A lone tryptophan sits among the loops and short helical stretches of this site on the putative bifunctional enzyme HhdD isomerase + cyclase/dehydrase from Mycobacteroides. The binder is a three-helix minibinder of 63 residues. Every structure and outcome here is computed, and none comes from a binding experiment.

Target sequence: MHQTPFHFDEVRVRPADTTFPGQRALRVGKLDVELHELGPAHTVGDAIAFLPEHKVLFSGDLLTHAIVKVVWSGSIPNWIAALERIRTFGAKTVVPGHGPVLAGAEIDAAIDRGIAFWSDLHEQANRLYDLGTPVEDAAARMDVTKYPEAAVTLPIIIAAIYHECDPEIPFQSLTQALESISGQLAEAAAGPR

Starting binder, the initial running best: MSPEEIARRVTAGAAPYMKSEEAGIEMVLDFGDFYADELFKNDAQLERFKEAAREIISEIFNQ

This is the structural model for those sequences.
Amino acid sequence: MHQTPFHFDEVRVRPADTTFPGQRALRVGKLDVELHELGPAHTVGDAIAFLPEHKVLFSGDLLTHAIVKVVWSGSIPNWIAALERIRTFGAKTVVPGHGPVLAGAEIDAAIDRGIAFWSDLHEQANRLYDLGTPVEDAAARMDVTKYPEAAVTLPIIIAAIYHECDPEIPFQSLTQALESISGQLAEAAAGPR
Amino acid sequence: MSPEEIARRVTAGAAPYMKSEEAGIEMVLDFGDFYADELFKNDAQLERFKEAAREIISEIFNQ
């Protein structure tokens, strides 16, 4: 198992010699680092780091291997835009906040999967909202068979999309989503009857 | 909510999509790793979650 704790004390950050418009450049040791703010998507202030000399991009939670995705305080359209923006860096390697490193064709494949996931769920949930479906009823009416990564977090995703339409509808926490799932489902879902 | 109860609920939500025991374990443990800061106070609680999830999924596929 990888030891994953980040030890910030082992990284020295110096002010950059130059600053690019709409982004921040830093030097870390001998490495040029570009910081780009792409949020709000997953959270407010999501950022990526790009090492132009090595073509390495640190994506945080914006782009990972197909892992469960949620929106805490950002927006789905902005997340899609952030994914398209990540593609434009031409990275050879992407290091996510979670899951394995992405390289070569895996990068575009992960971007494409993320955009398809968000676009499809966004379209479905907006349609339900326009039909007047209460937020608590929407999950049962969505088709997520293509997206097993949404299985547990779908109520959070729907709440975020409804919030885009009506700011009075709150984001939902992970705890609230888990409280809506009965422990009895594990026993009832044990294979076909 | 205890790590064990979280494991039960995450597994229950994921169960219709588990293609095999190995795939189910990967899915649920990846969920725990991804959301560890939201769900657990420390690494010990994360490990309790993982142990419980493995046991639940094993029972699903070996019953």

What does R9G/I60Y do to the starting design? In binder helix 1, R9 hydrogen-bonds to the backbone of target L178, E179 and I181 and rests against L178 and I181. In helix 3, I60 only grazes target A190.

The modelled interface deteriorates, and the start remains the running best. The variant cannot be placed reliably on the target. Losing the arginine's hydrogen bonds is a plausible cause, but the effects of the two mutations cannot be separated.

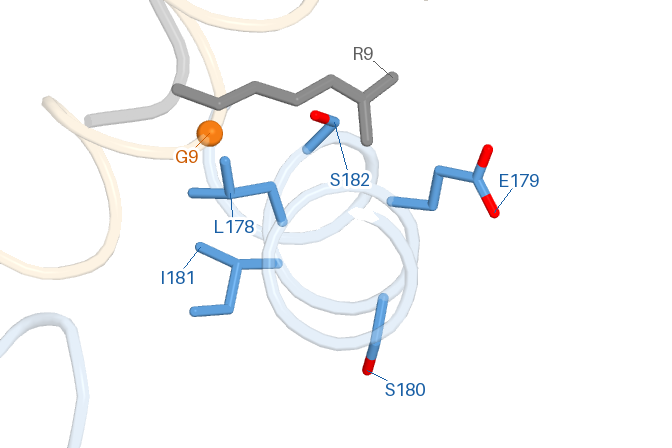
R9G beside target L178, E179 and I181, with the old side chain in gray, the new one in orange and target residues in blue. Each close-up shows one of several predicted models, with close polar atoms joined by dashes; some don't hold up in repeat predictions, and the text doesn't count them.

How does F34M/I56V fare? F34, in binder helix 2, lies against target I67 and H98, and its backbone hydrogen-bonds to H98. I56, in helix 3, has no lasting contact with the target.

The pair improves the modelled interface and is carried forward. M34 touches only target H98 in this model, and V56 stays clear of the target. A flexible methionine may fit these loops more easily than a rigid ring, or valine may alter the binder's own packing; the contacts do not settle which.

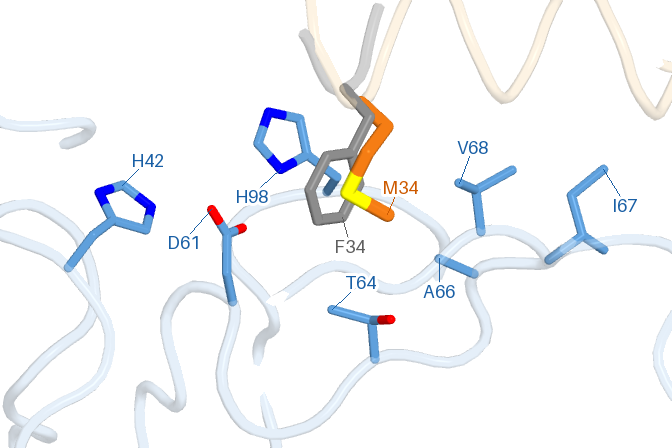
F34M among target residues including I67, V68 and H98.

What follows from G13F/A15M, both in binder helix 1? G13 brushes target A151, V152 and I181, while A15 just reaches target A189.

The modelled interface deteriorates sharply, so neither mutation is kept. F13 presses on target V152, I181, S182, L185 and A186, and M15 skims P192. The binder shifts, and its F31 loses target T153. The ring is probably too bulky for the space at position 13, although M15 may share the blame.

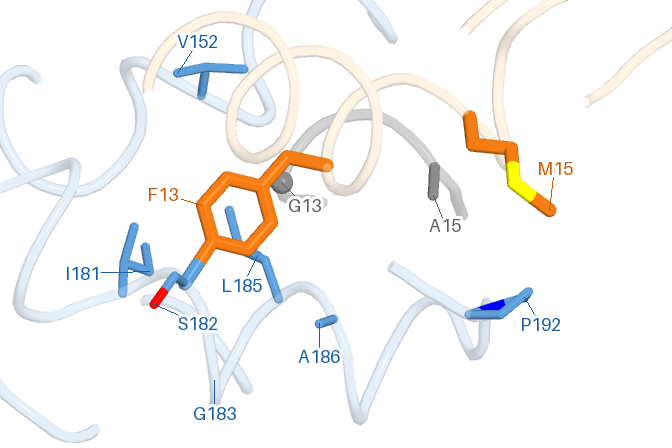
G13F/A15M with target V152, I181, S182, L185, A186 and P192.

What happens with Y35T? In the running best, this tyrosine of binder helix 2 nestles against target W72, T153 and L174.

There is a large deterioration in the modelled interface, and tyrosine stays. No dependable binding arrangement emerges for the variant. Threonine is likely too short to fill the space the aromatic ring occupies, and its branched side chain is also less suited to a helix.

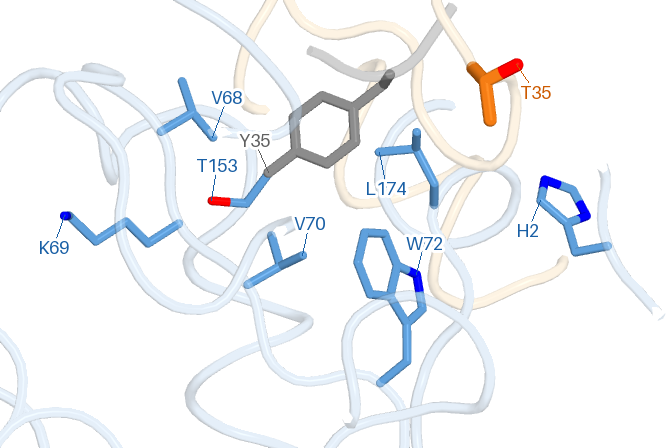
Y35T laid onto the earlier design's pose, near target W72, T153 and L174.

How does the design respond to A14Y? The alanine, in binder helix 1, makes only glancing contact with target A151 and V152.

The modelled interface improves, and this variant becomes the running best. Y14 lies against target E149, A151 and V152 and hydrogen-bonds to the E149 backbone. Elsewhere, binder Y35 gains a hydrogen bond to the backbone of target V70, while binder R9 stops packing against target L178. The ring presumably helps by covering surface that alanine hardly reaches.

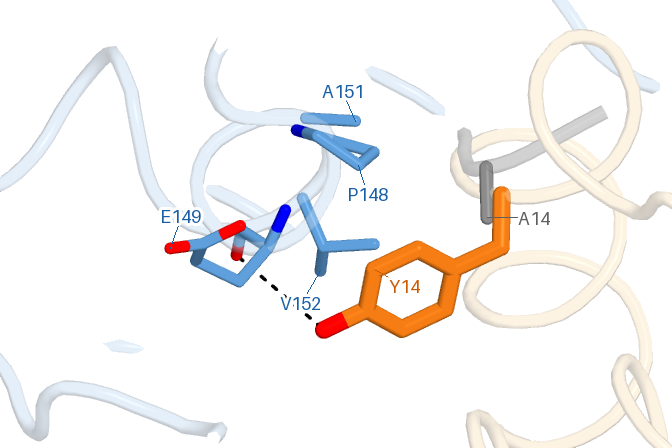
A14Y next to target P148, E149, A151 and V152.

What is the effect of M34E? This helix 2 methionine now touches target I67, K69 and H98, and its backbone hydrogen-bonds to K69.

The modelled interface is essentially unchanged, and the running best keeps methionine. E34 trades those contacts for a salt bridge with target K69. Other contacts shift both ways: binder Y17 gains target V144 and Y147 and binder R9 regains its packing on L178, but binder Y14 and D30 lose target E149 and I67, respectively. The charge pairing and other gains seem to roughly offset the losses.

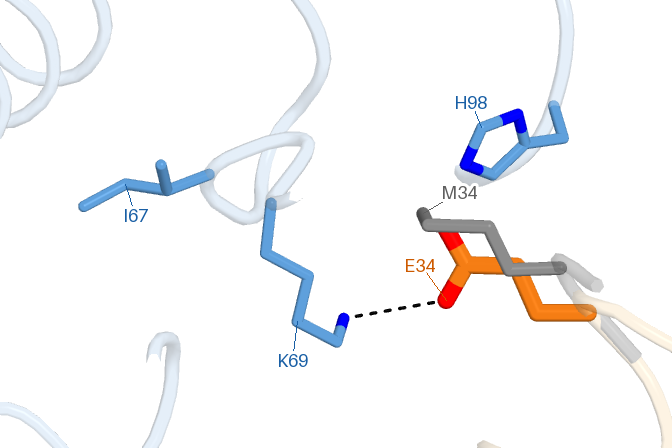
M34E facing target I67, K69 and H98.

Where does G13A lead? The glycine, in binder helix 1, sits at the very edge of contact with target A151, V152 and I181.

It improves the modelled interface and joins the running best. The new methyl group settles against all three residues. Binder R9, V10 and Y14 gain packing on target L178, V152 and P148, respectively, although Y14 lets go of target E149 and binder Y35 of target T153. Alanine probably fills a small hydrophobic gap where phenylalanine is too large, and it also favors a helix more than glycine does.

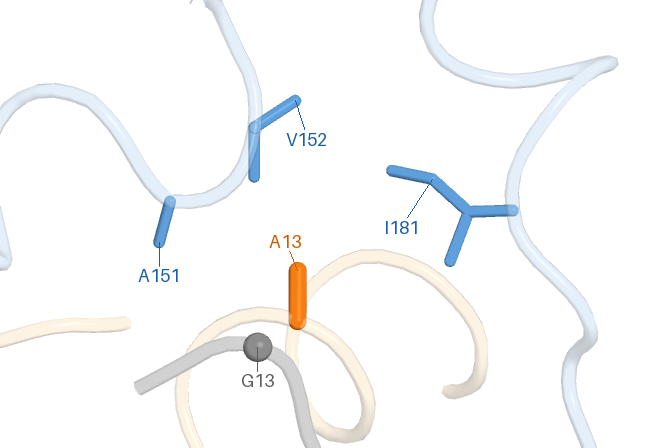
G13A with target A151, V152 and I181.

What comes of A44E? This alanine in binder helix 3 makes no persistent contact with the target.

The modelled interface deteriorates, and the mutation is dropped. E44 has no regular target partner either, while binder M34 exchanges packing on target K69 for V68. These contacts offer no clear explanation for the result.

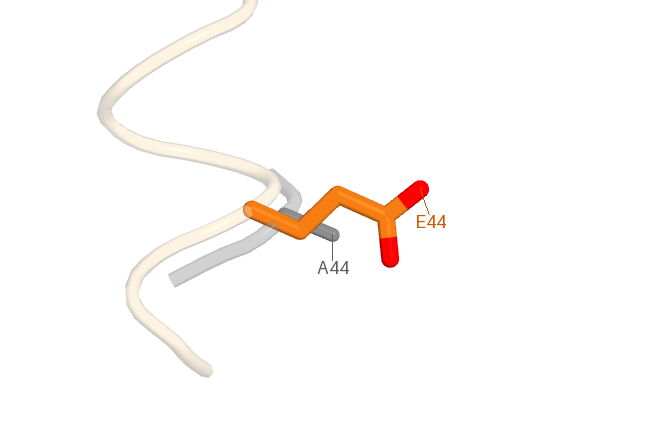
A44E, with no target residue near enough to be drawn.

How does Y17S compare with the running best? Y17, in binder helix 1, hydrogen-bonds to the backbone of target V144 and lies against T145, Y147, P148 and A151.

With serine the modelled interface deteriorates, so tyrosine is retained. S17 holds on to target P148 alone, and binder Y14 regains contact with target E149. Serine also has a hydroxyl, but it apparently lacks both the reach for the backbone hydrogen bond and the breadth to cover this patch.

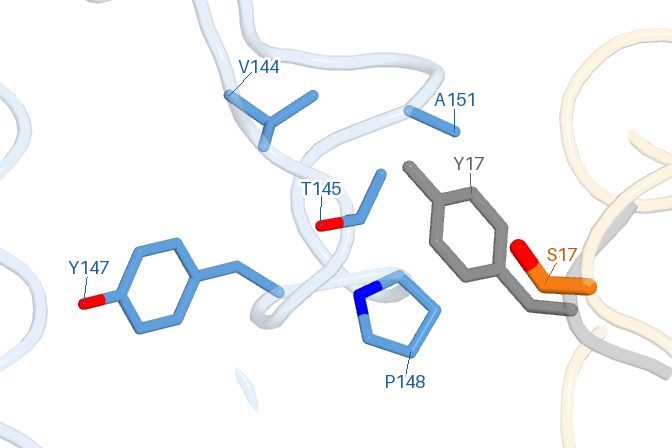
Y17S alongside target V144, T145, Y147, P148 and A151.

What does A12V bring? In binder helix 1, A12 lightly brushes target I181, S182, Q184 and L185.

The modelled interface holds about level, and the running best stays as it is. V12 makes firmer contact with target I181. That small gain may be too peripheral to matter, or it may be cancelled by valine's weaker preference for a helix.

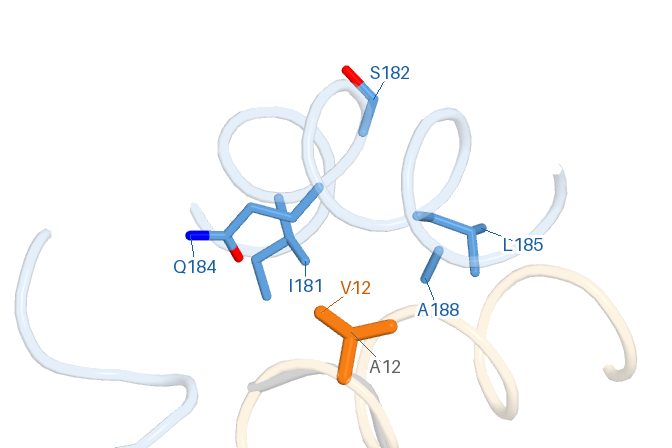
A12V near target I181, S182, Q184 and L185.

How does I60E turn out? In the running best, this isoleucine of binder helix 3 leans on target L185.

The result is a deterioration of the modelled interface, and isoleucine remains. E60 loses target L185 and only grazes A189. Binder Y35 regains target T153, while binder R9 loses its packing on target L178. A charged side chain is likely a poor replacement for a hydrophobic one beside a leucine.

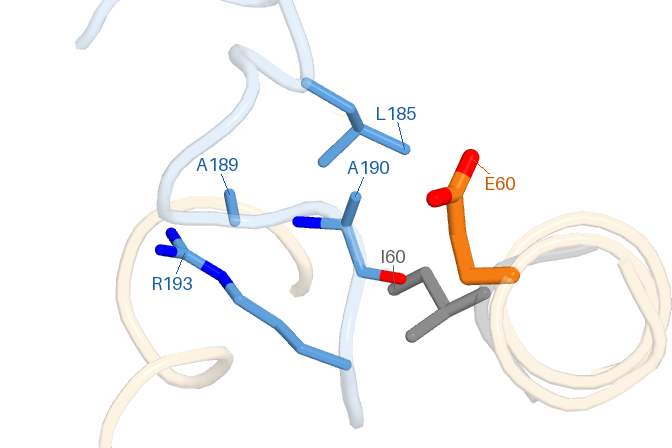
I60E with target L185, A189, A190 and R193.

What happens when binder helix 1 carries R9I/Y17L? R9 hydrogen-bonds to the backbone of target L178, E179 and I181. Y17 does the same with target V144 and covers T145, Y147, P148 and A151.

The modelled interface deteriorates greatly, and both mutations are discarded. I9 touches target I181 and S182, and L17 touches target I67, P148 and E149. The binder moves: its V10 and A13 leave target V152, and its Y14 slides from target P148 to E149. Neither new side chain can form hydrogen bonds, which probably frees the helix to drift, though each mutation's share is unknown.

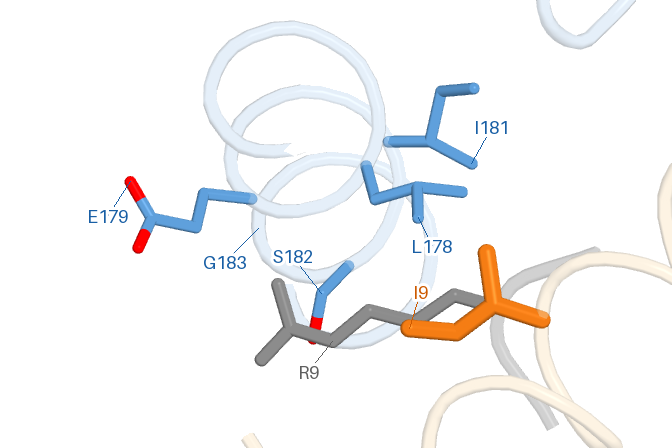
R9I beside target L178, E179, I181 and S182.

What is the outcome of E38M? The glutamate, in binder helix 2, rests against target W72.

This variant's modelled interface deteriorates, leaving the running best unchanged. M38 keeps target W72 and adds L174, but binder Y14 loses target P148, and binder M34 moves its packing from target K69 to V68. The cause is unclear, though the changes elsewhere may outweigh the added hydrophobic contact.

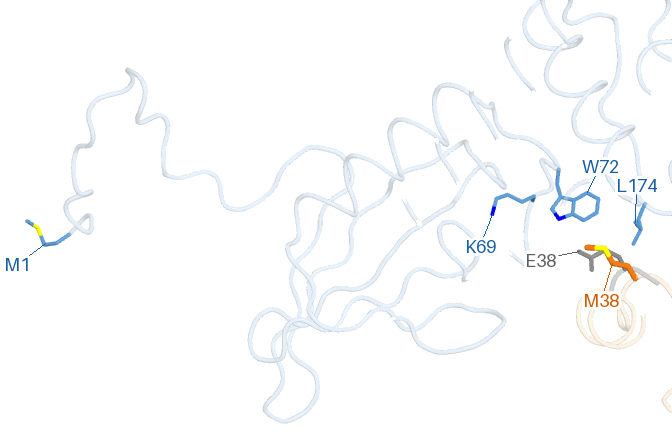
E38M near target K69, W72 and L174.

How does R9H fare? The helix 1 arginine lies along target L178 and I181 while hydrogen-bonding to their backbone and that of E179.

The modelled interface deteriorates steeply, and histidine is not adopted. H9 still touches target L178 and I181, but its hydrogen bond goes to the S182 backbone. The binder repositions, with its Y14 losing target P148 and its Y17 losing target V144 and T145. Histidine seems too short, and too limited as a donor, to engage several backbone carbonyls as arginine can.

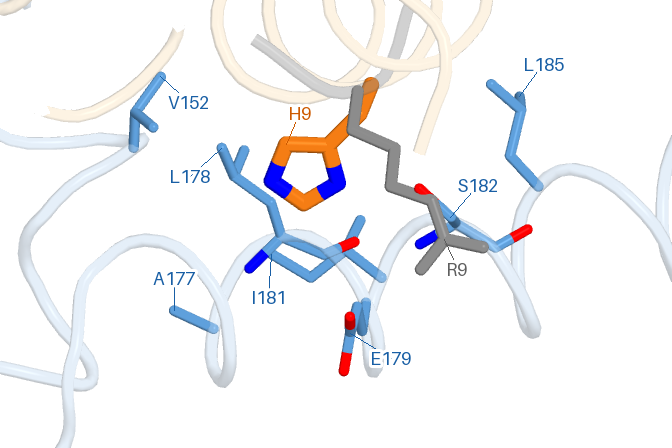
R9H among target L178, E179, I181 and S182.

What does R9D do? It replaces the same binder arginine, with its hydrogen bonds to the backbone of target L178, E179 and I181.

The deterioration of the modelled interface is again large, and arginine stays. D9 contacts target I181, S182 and L185 without those hydrogen bonds. Binder M1 loses target E179, binder A13 loses V152 and binder Y17 loses its bond to V144, although binder Y35 regains T153. A short, negatively charged side chain cannot donate hydrogen bonds to carbonyl oxygens, which likely accounts for the loss.

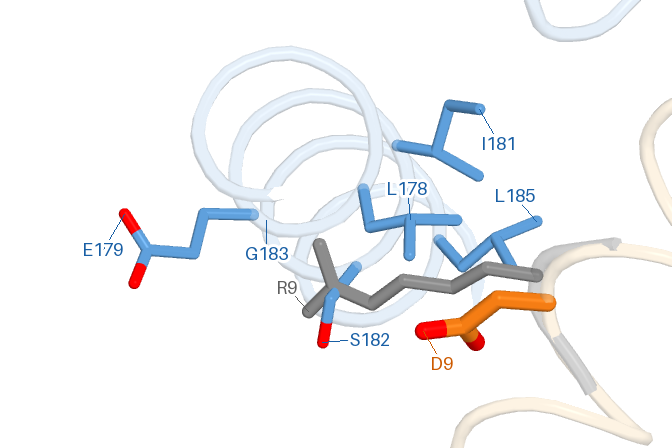
R9D with target L178, E179, I181, S182 and L185.

The overall best design carries G13A/A14Y/F34M/I56V. Its modelled interface is greatly improved over the start and is predicted with confidence.

Final sequence: MSPEEIARRVTAAYAPYMKSEEAGIEMVLDFGDMYADELFKNDAQLERFKEAAREVISEIFNQ

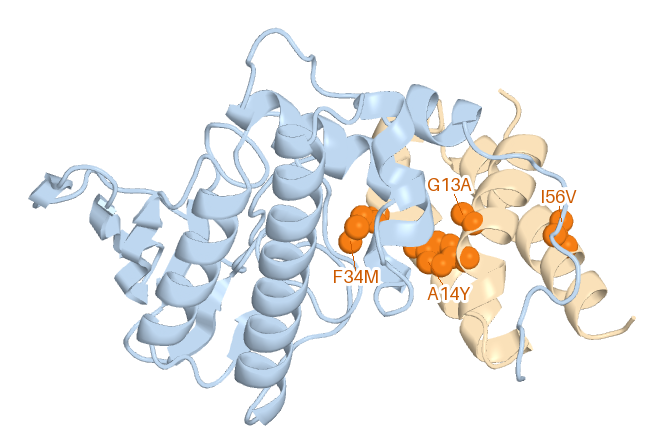
The whole final complex, with the target in pale blue, the binder in pale orange and the side chains that differ from the start as orange spheres.

The predictions favor a binder whose helix 1 grips the target's backbone at two places. Arginine at binder position 9 bonds to target L178, E179 and I181, and tyrosine at position 17 bonds to target V144 while covering the patch around P148. Between them, position 13 suits a side chain as small as alanine against target A151, V152 and I181, and position 14 suits a tyrosine over target P148, A151 and V152. Position 12 accepts alanine or valine.

On binder helix 2, the models favor a large aromatic side chain, tyrosine, at position 35 against target W72 and L174, and glutamate over methionine at position 38. Position 34 does about equally well with methionine for packing or glutamate paired with target K69. On helix 3, they favor hydrophobic isoleucine at position 60 beside target L185.

The predictions argue against replacing binder R9, shrinking Y17 or Y35, placing glutamate at position 44 or 60 and, less certainly, crowding position 13 with a bulky ring.